Target, small ribosomal subunit protein eS6 from Halarchaeum: MATFNVVVADPVEGTAHAVEVEGQDANRFIGREIGDEVDGGAVGLTGCTLEITGGSDEAGRPMRPGVAGSGLDDVLATGGVGYNPDRDGERRRISVRGREVSDATVQINVKVVETGEQSVAELLGEGEESEDDE

Starting design, a minibinder of 78 residues: HLTREETIEKFAKAYEDFMSKYSKDFHPAYVDLFREELEQFETPKQLFAFFEVTMGVLFKHFGAPEEDFEKLMKEMSQ

Co-folded model of the target and the binder:
């Protein structure tokens, strides 16, 4: 059974929080990829839409958008954003996790891209009780 | 005072230092992916919020002492 630590960032409010999801809520993430949207109900944010922005596995190996699937793949580390090739030192194959969420994933990073009638702050105050404000 | 780019690099460096210590499979090149996630935020408040929560999850996951997490957050909030 999959369990994820989901880091939820709200760029509009400038806040973030972590939610541990398991069971049916965790299953909503399986098979999704970086860039996909997920219903906020999976993390107690009913009415919100989330976008998966990244994640990592048990060893902290990051999910990379350019790597298909959910398995480990070896990529050549030749530089990147903010990386100085003279300082890389490893120009070696490194293992990264594919962009698809799976049972191997431990952490999922999402951002709120759309809210419903209630703000993220309002939902966090009500998410545990399952109160129906509709 | 720190610019947005300097703040991102400060947080990216802290992430790199933590992961290098606690993850045997960590490679410095992974910092680029973390930096890309920081780039989605515009203000110091947004950056710190994401950084704090993400590092909190990482500390718990790798079993790092909560005391060290609290010290890191205090240092990064200044």
């Amino acid at each position: 059974m999959a369990t994820f630590n989901v880091v939820v960032a709200d760029p509009v409010e400038g806040t973030a929080h972590a939610v541990e999801v398991e069971g049916q809520d965790a299953n909503r993430f399986i098979g999704r990829e970086i860039g996909d949207e997920v219903d906020g109900g999976a993390v107690g944010l009913t009415g919100c839409t989330l976008e998966i922005t990244g994640g990592s596995d048990e060893a902290g190996r990051p999910m990379r958008p350019g790597v298909a699937g959910s398995g480990l793949d070896d990529v050549l580390a030749t530089g990147g954003v903010g990386y100085n090739p003279d300082r890389d030192g490893e120009r070696r194959r490194i293992s990264v996790r594919g962009r698809e969420v799976s049972d191997a994933t431990v952490q999922i990073n999402v951002k709120v891209v759309e809210t419903g009638e209630q703000s993220v702050a309002e939902l966090l105050g009500e998410g545990e009780e399952s109160e129906d404000d509709e | 005072h720190l610019t947005r780019e300097e703040t991102i690099e400060k947080f990216a460096k802290a992430y790199e230092d933590f992961m290098s210590k606690y993850s045997k499979d960590f490679h410095p090149a992974y910092v680029d992916l973390f930096r890309e996630e920081l780039e989605q935020f515009e203000t110091p408040k947004q950056l710190f919020a994401f950084f704090e929560v993400t590092m909190g999850v990482l500390f718990k996951h790798f079993g790092a002492p909560e005391e060290d997490f609290e010290k890191l957050m205090k240092e990064m909030s200044q």

The site spans a set of target strands and their neighbouring loops. Binder helix 3 lies across target V7, A9 and G14 to A18, reaching V106, Q107 and the loop at E58 and A59. Binder helix 2 covers target R61, P62, R64, I94 and V96 and extends to T53 and N109.

All structures and binding outcomes here are computed predictions, and none has been measured. Each step alters the parent, meaning the best design so far, and every substitution is in the binder.

Step 1 makes T43S, in the loop before helix 3, and the modelled interface is essentially unchanged. Neither threonine nor serine holds a steady contact with the target, so the methyl group seems dispensable. Binder Q46 no longer rests against target P11, at no evident cost. The parent keeps T43.

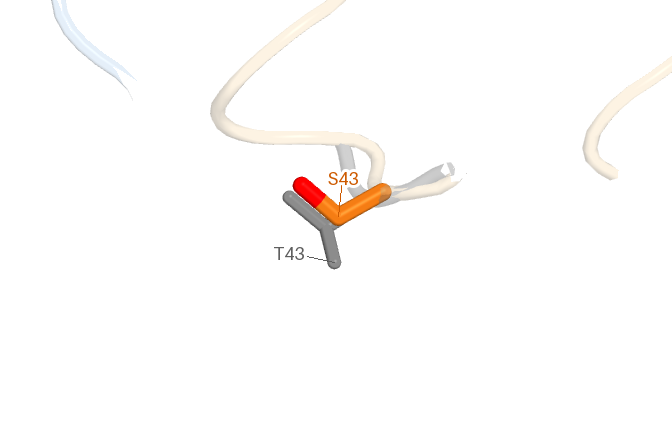
T43S, with the old side chain gray and the new one orange; target residues, blue in close-ups, are too distant to appear here. Each close-up shows one of several predicted models, with close polar atoms joined by dashes; the text goes by what most predictions agree on, which may be fewer bonds.

Step 2 pairs H27D with Q46M, and the modelled interface improves. In the loop before helix 2, D27 keeps the histidine's contact with target I94 and adds a salt bridge to target R92. On helix 3, M46 gives up the glutamine's hydrogen bond to the backbone of target P11 but lies along A9 and D10 as well as P11 and G14. Either the charge pairing or the broader, less polar contact could be responsible. Both substitutions are carried forward.

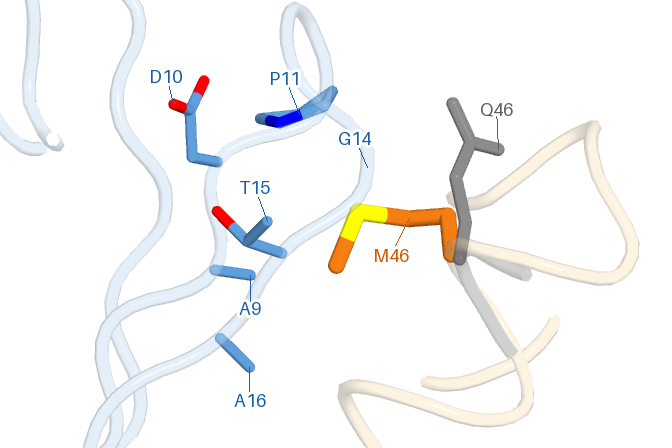
Q46M beside target A9, D10, P11 and G14 to A16.

Step 3 combines E37Q on helix 2 with F50L on helix 3, and the modelled interface deteriorates. Q37 still hydrogen-bonds to target N109 but trades T53 for the backbone of G55. L50 retains target N109 and loses V7. The binder shifts, breaking the salt bridge between its D25 and target R61. This pairing cannot apportion the damage, and neither substitution is kept.

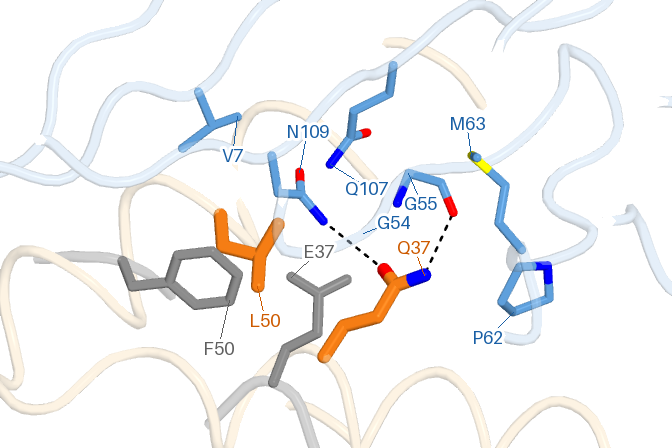
E37Q and F50L among target V7, G55, P62, Q107 and N109.

With P28K in step 4, the modelled interface improves. The proline, at the start of helix 2, only grazes target G80, V81 and R92, and the lysine has no steady partner, so the benefit is probably indirect. Removing the backbone constraint of proline may let the helix settle differently. In the shifted pose, binder D27 rests against target R92, binder A29 meets target I94, and binder E36 forms a salt bridge with target R64, while some contacts with target A59 and G60 lapse. K28 joins the parent.

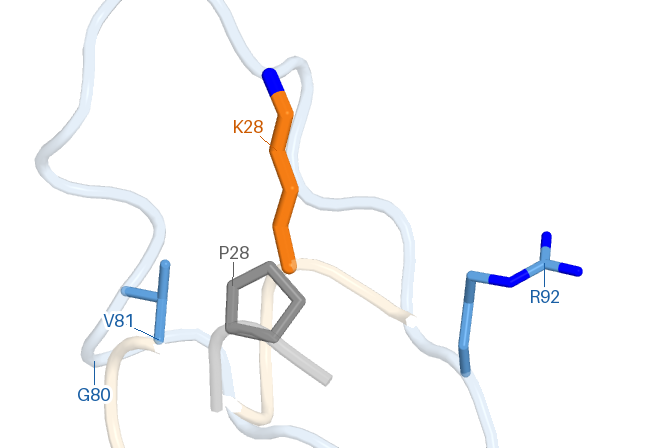
P28K near target G80, V81 and R92.

Step 5, A49E on helix 3, leaves the modelled interface about level. Alanine touches target A16, and glutamate reaches H17 as well. The cost of partly shielding a charge from water may offset that extra contact. The parent is unchanged.

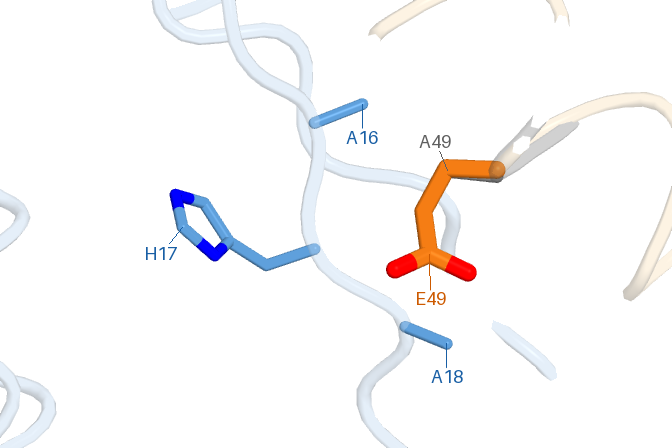
A49E beside target A16, H17 and A18.

In step 6, E42V makes the modelled interface deteriorate. Neither side chain at this loop position engages the target steadily, so direct contacts offer no explanation. The pose does move: older contacts with target A59 and G60 return, while binder A29 leaves target I94, binder E36 loses target R64, and binder Q40 loses its hydrogen bond to the backbone of target T53. E42 stays.

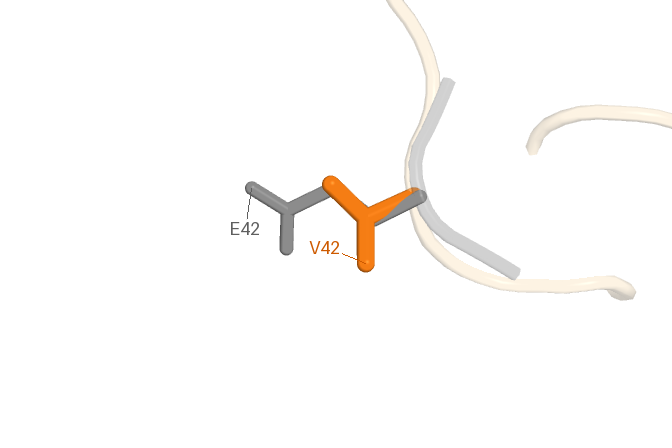
E42V, with the old binder laid onto the new pose and no target residue close enough to draw.

Step 7 introduces F41E, and the modelled interface deteriorates sharply. From the loop between helices 2 and 3, phenylalanine sits against target V7, A9 and N109. The glutamate variant cannot be placed reliably on the target, so its contacts are unknown. A likely reason is that a carboxylate is a poor replacement for an aromatic ring on this largely nonpolar patch. The parent retains F41.

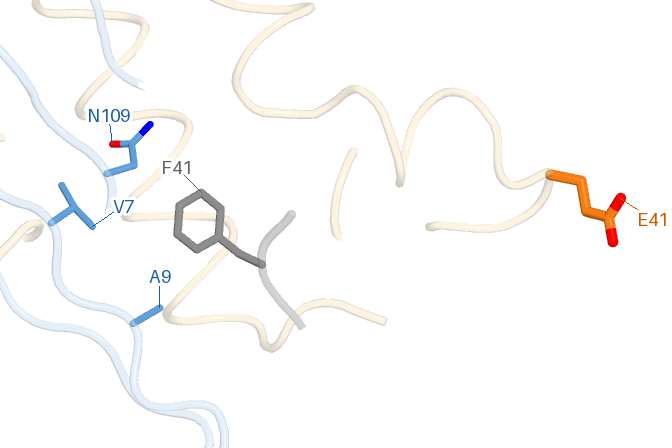
F41E laid onto the earlier design's pose, with target V7, A9 and N109.

Step 8 makes Y30F and F41Y together; the modelled interface deteriorates. On helix 2, F30 keeps target R61, P62 and I94 and adds V96, but lacks the tyrosine's hydrogen bond to the backbone of target S95. Y41 holds target A9 while losing V7 and N109. The pose shifts too, separating binder E36 from target R64. Either substitution could contribute, and both are dropped.

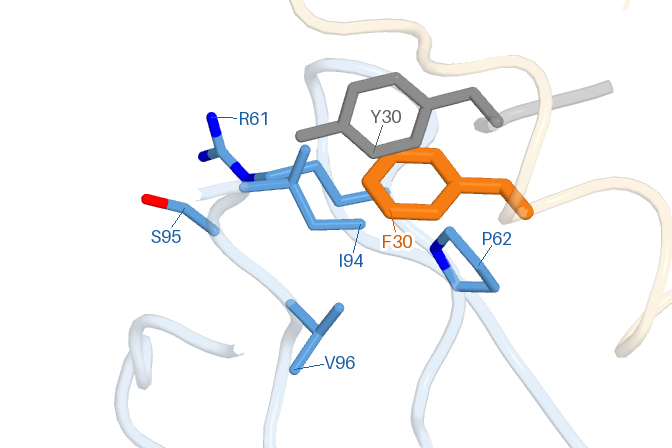
Y30F with target R61, P62, I94, S95 and V96.

After E37N in step 9, the modelled interface deteriorates severely. In the parent, E37 only brushes target G55, P62 and N109, and the shorter, neutral asparagine brushes P62 alone. Neighbouring binder E36 loses its salt bridge to target R64. Glutamate's reach or charge may help position helix 2, but such light contacts do not explain so large an effect. E37 remains.

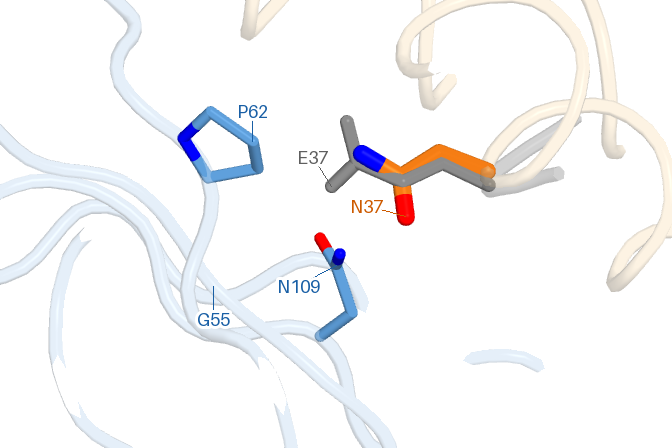
E37N near target G55, P62 and N109.

Step 10 takes Y30F alone, and the modelled interface deteriorates. The ring still meets target P62 and I94, but the contact with R61 and the hydrogen bond to the S95 backbone disappear. Binder M46 also loses target A9. Both F30 variants lack that hydrogen bond, which suggests the tyrosine hydroxyl helps fasten helix 2 to the target strand. The parent keeps Y30.

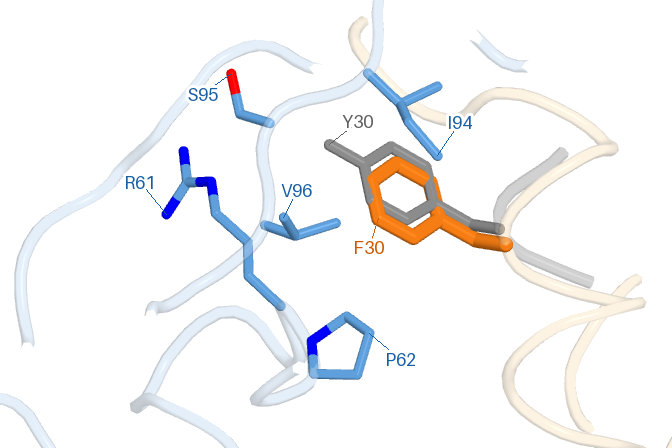
Y30F beside target R61, P62 and I94 to V96.

Step 11 puts V57R on helix 3, and the modelled interface deteriorates. Valine contacts target E58 and V106. Arginine keeps V106 and hydrogen-bonds to target S56 and Q107, but the E58 contact goes, as does the bond from the backbone of binder T54 to target Q107. The new bonds may not repay the cost of confining a long, charged side chain. The substitution is discarded.

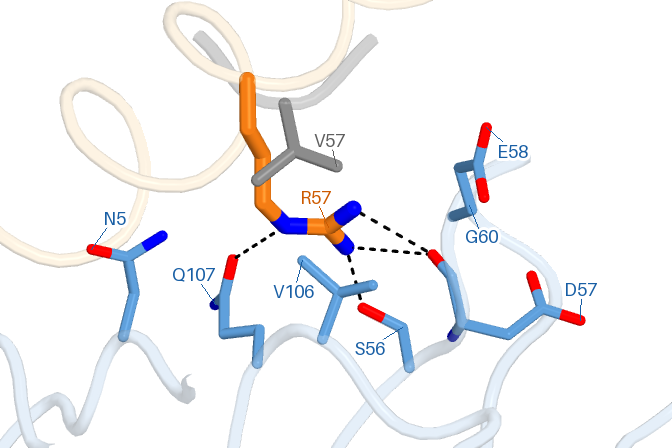
V57R among target S56, E58, V106 and Q107.

With F50L alone in step 12, the modelled interface deteriorates. Phenylalanine leans on target N109, whereas leucine merely skims target V7, A9 and A16. Binder F41 also loses target N109, and the polar links from binder E36 and Q40 to target R64 and T53 break. The ring may support the surrounding interface, and its loss could account for some of the decline in step 3. F50 stays.

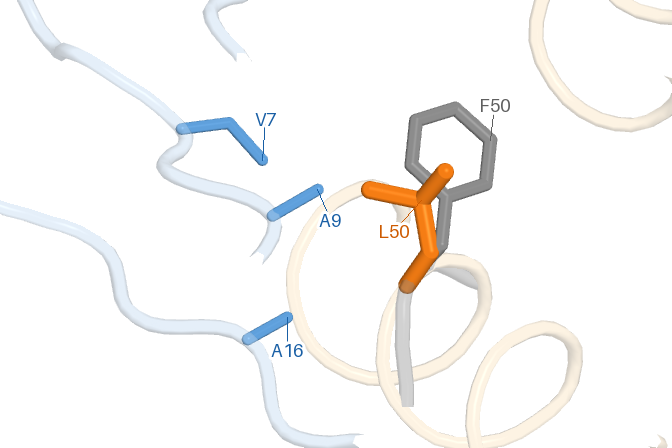
F50L with target V7, A9 and A16, the old binder laid onto the new pose.

Step 13 joins A49S with F50Y, and the modelled interface deteriorates. S49 touches target T15 and hydrogen-bonds to the backbone of A16, where alanine simply rests. Y50 leaves target N109 for V7 and A16. The binder shifts, gaining some polar contacts but losing those from its E36 and Q40 to target R64 and T53. Added hydroxyls may suit this face poorly, though their effects are not separated. Neither is carried forward.

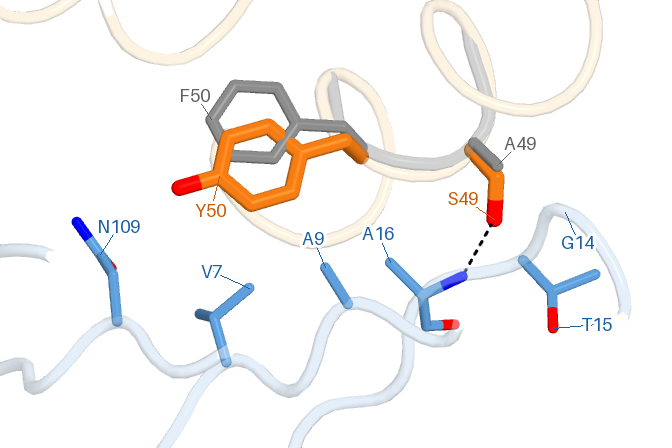
A49S and F50Y with target V7, T15, A16 and N109, the old binder laid onto the new pose.

Step 14 makes A49V, and the modelled interface improves. Valine keeps alanine's contact with target A16 and adds H17. Glutamate reaches the same residues in step 5 without benefit, so the gain plausibly comes from filling the space with a compact, nonpolar group. V49 enters the parent.

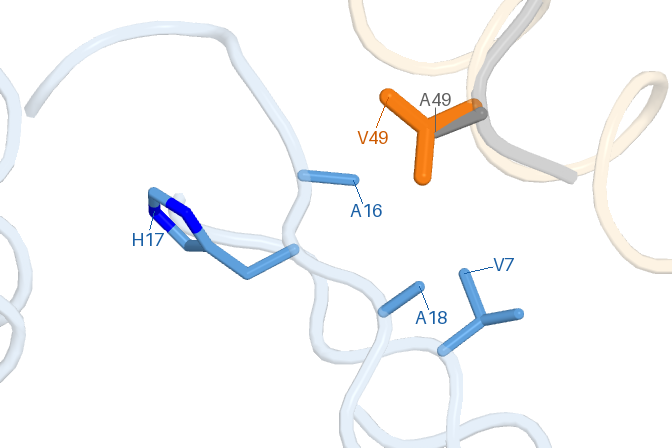
A49V beside target V7, A16, H17 and A18.

Under K45N and V57I in step 15, the modelled interface holds about steady. Early in helix 3, lysine only grazes target G14, T15 and D132, while asparagine contacts T15 and hydrogen-bonds to the A16 backbone. I57 adds target N5 and Q107 to valine's E58 and V106. The extra contacts bring no clear gain, and the parent stands.

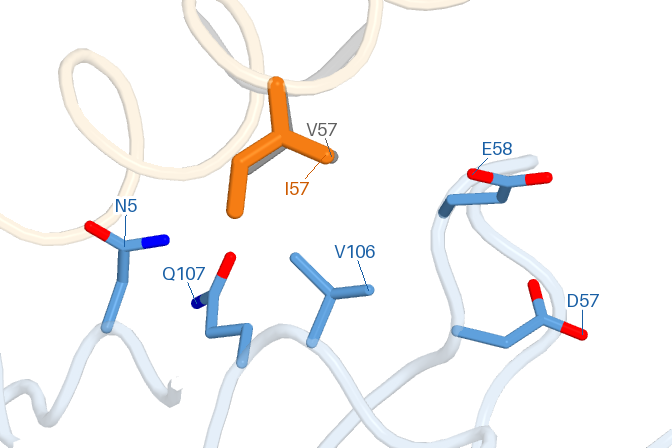
V57I among target N5, E58, V106 and Q107.

Step 16 isolates K45N, with little change in the modelled interface. Asparagine again replaces the lysine's glancing contacts with a hold on target T15 and the A16 backbone, while binder L33 loses target I94. A surface hydrogen bond may gain little over bonding to water. K45 is retained.

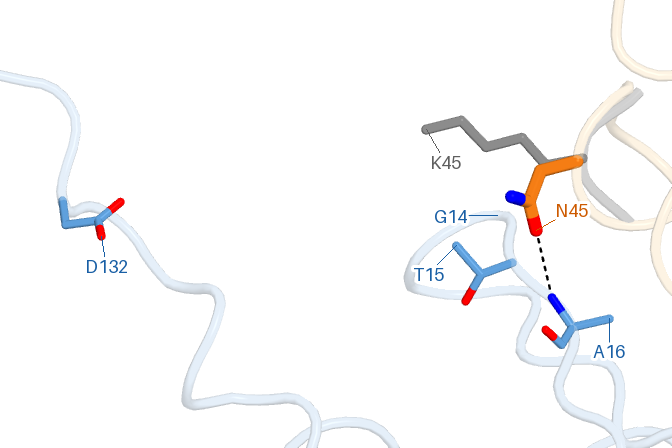
K45N near target G14, T15, A16 and D132.

V57I alone, in step 17, also leaves the modelled interface much as it is. The extra carbon again brings in target N5 and Q107, and binder L33 loses target I94. The position appears to tolerate either branched nonpolar residue, and step 15 does not seem to hide opposing effects. The parent keeps V57.

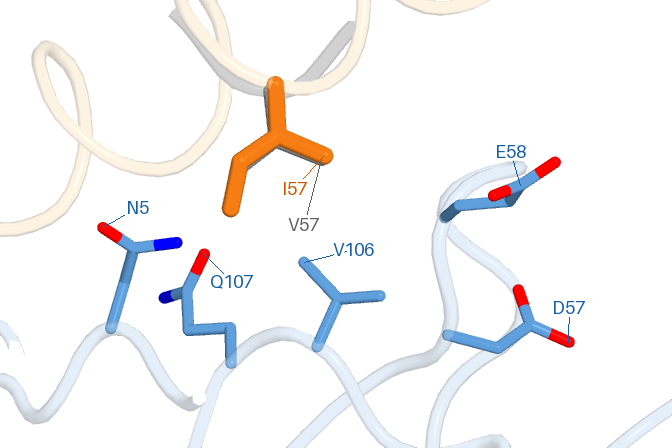
V57I with target N5, D57, E58, V106 and Q107.

Step 18 makes F50S, and the modelled interface deteriorates. In place of the ring's contact with target N109, serine scarcely reaches V7, Q107 and N109. Binder E37 gains a hydrogen bond to target N109 and binder Q40 changes how it bonds to target T53, but these apparently cannot make up for the missing bulk. F50 stays.

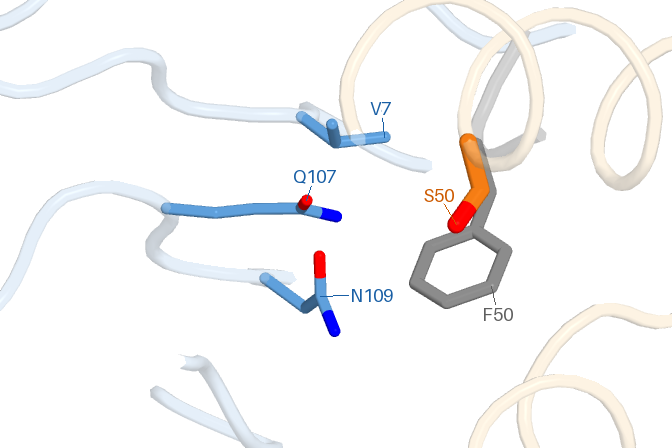
F50S near target V7, Q107 and N109.

The best design is the one from step 14, carrying H27D, P28K, Q46M and A49V. Its modelled interface is confidently predicted and greatly improved over the start.

Final sequence: HLTREETIEKFAKAYEDFMSKYSKDFDKAYVDLFREELEQFETPKMLFVFFEVTMGVLFKHFGAPEEDFEKLMKEMSQ

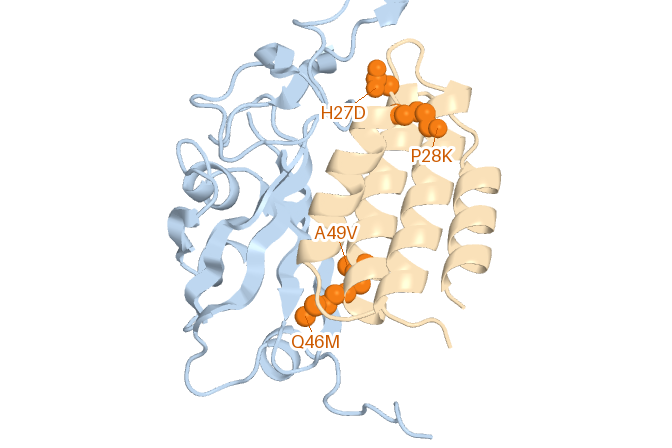
The whole final complex, with the target pale blue, the binder pale orange and side chains that differ from the start as orange spheres.

For this target, the predictions favor nonpolar cover over the strands. That means phenylalanine at binder position 41 against target V7, A9 and N109, phenylalanine at 50 against target N109, valine at 49 against target A16 and H17, and valine or isoleucine at 57 by target V106. Around helix 2, they favor tyrosine at binder position 30, lying on target P62 and I94 and bonding to the S95 backbone, along with glutamate at 37 and lysine over proline at 28. Binder D27, paired with target R92, and binder M46, spread over target A9, D10 and G14 to A16, are favored together, with their separate shares unknown. The preferred pose also links binder E36 to target R64 and binder Q40 to target T53.

The predictions weigh most heavily against F41E and E37N. They also disfavor a smaller side chain at binder position 50, loss of the hydroxyl at 30, arginine at 57 and valine at 42. Added hydrogen bonds alone do not ensure a better modelled interface, and positions with little direct contact can still matter.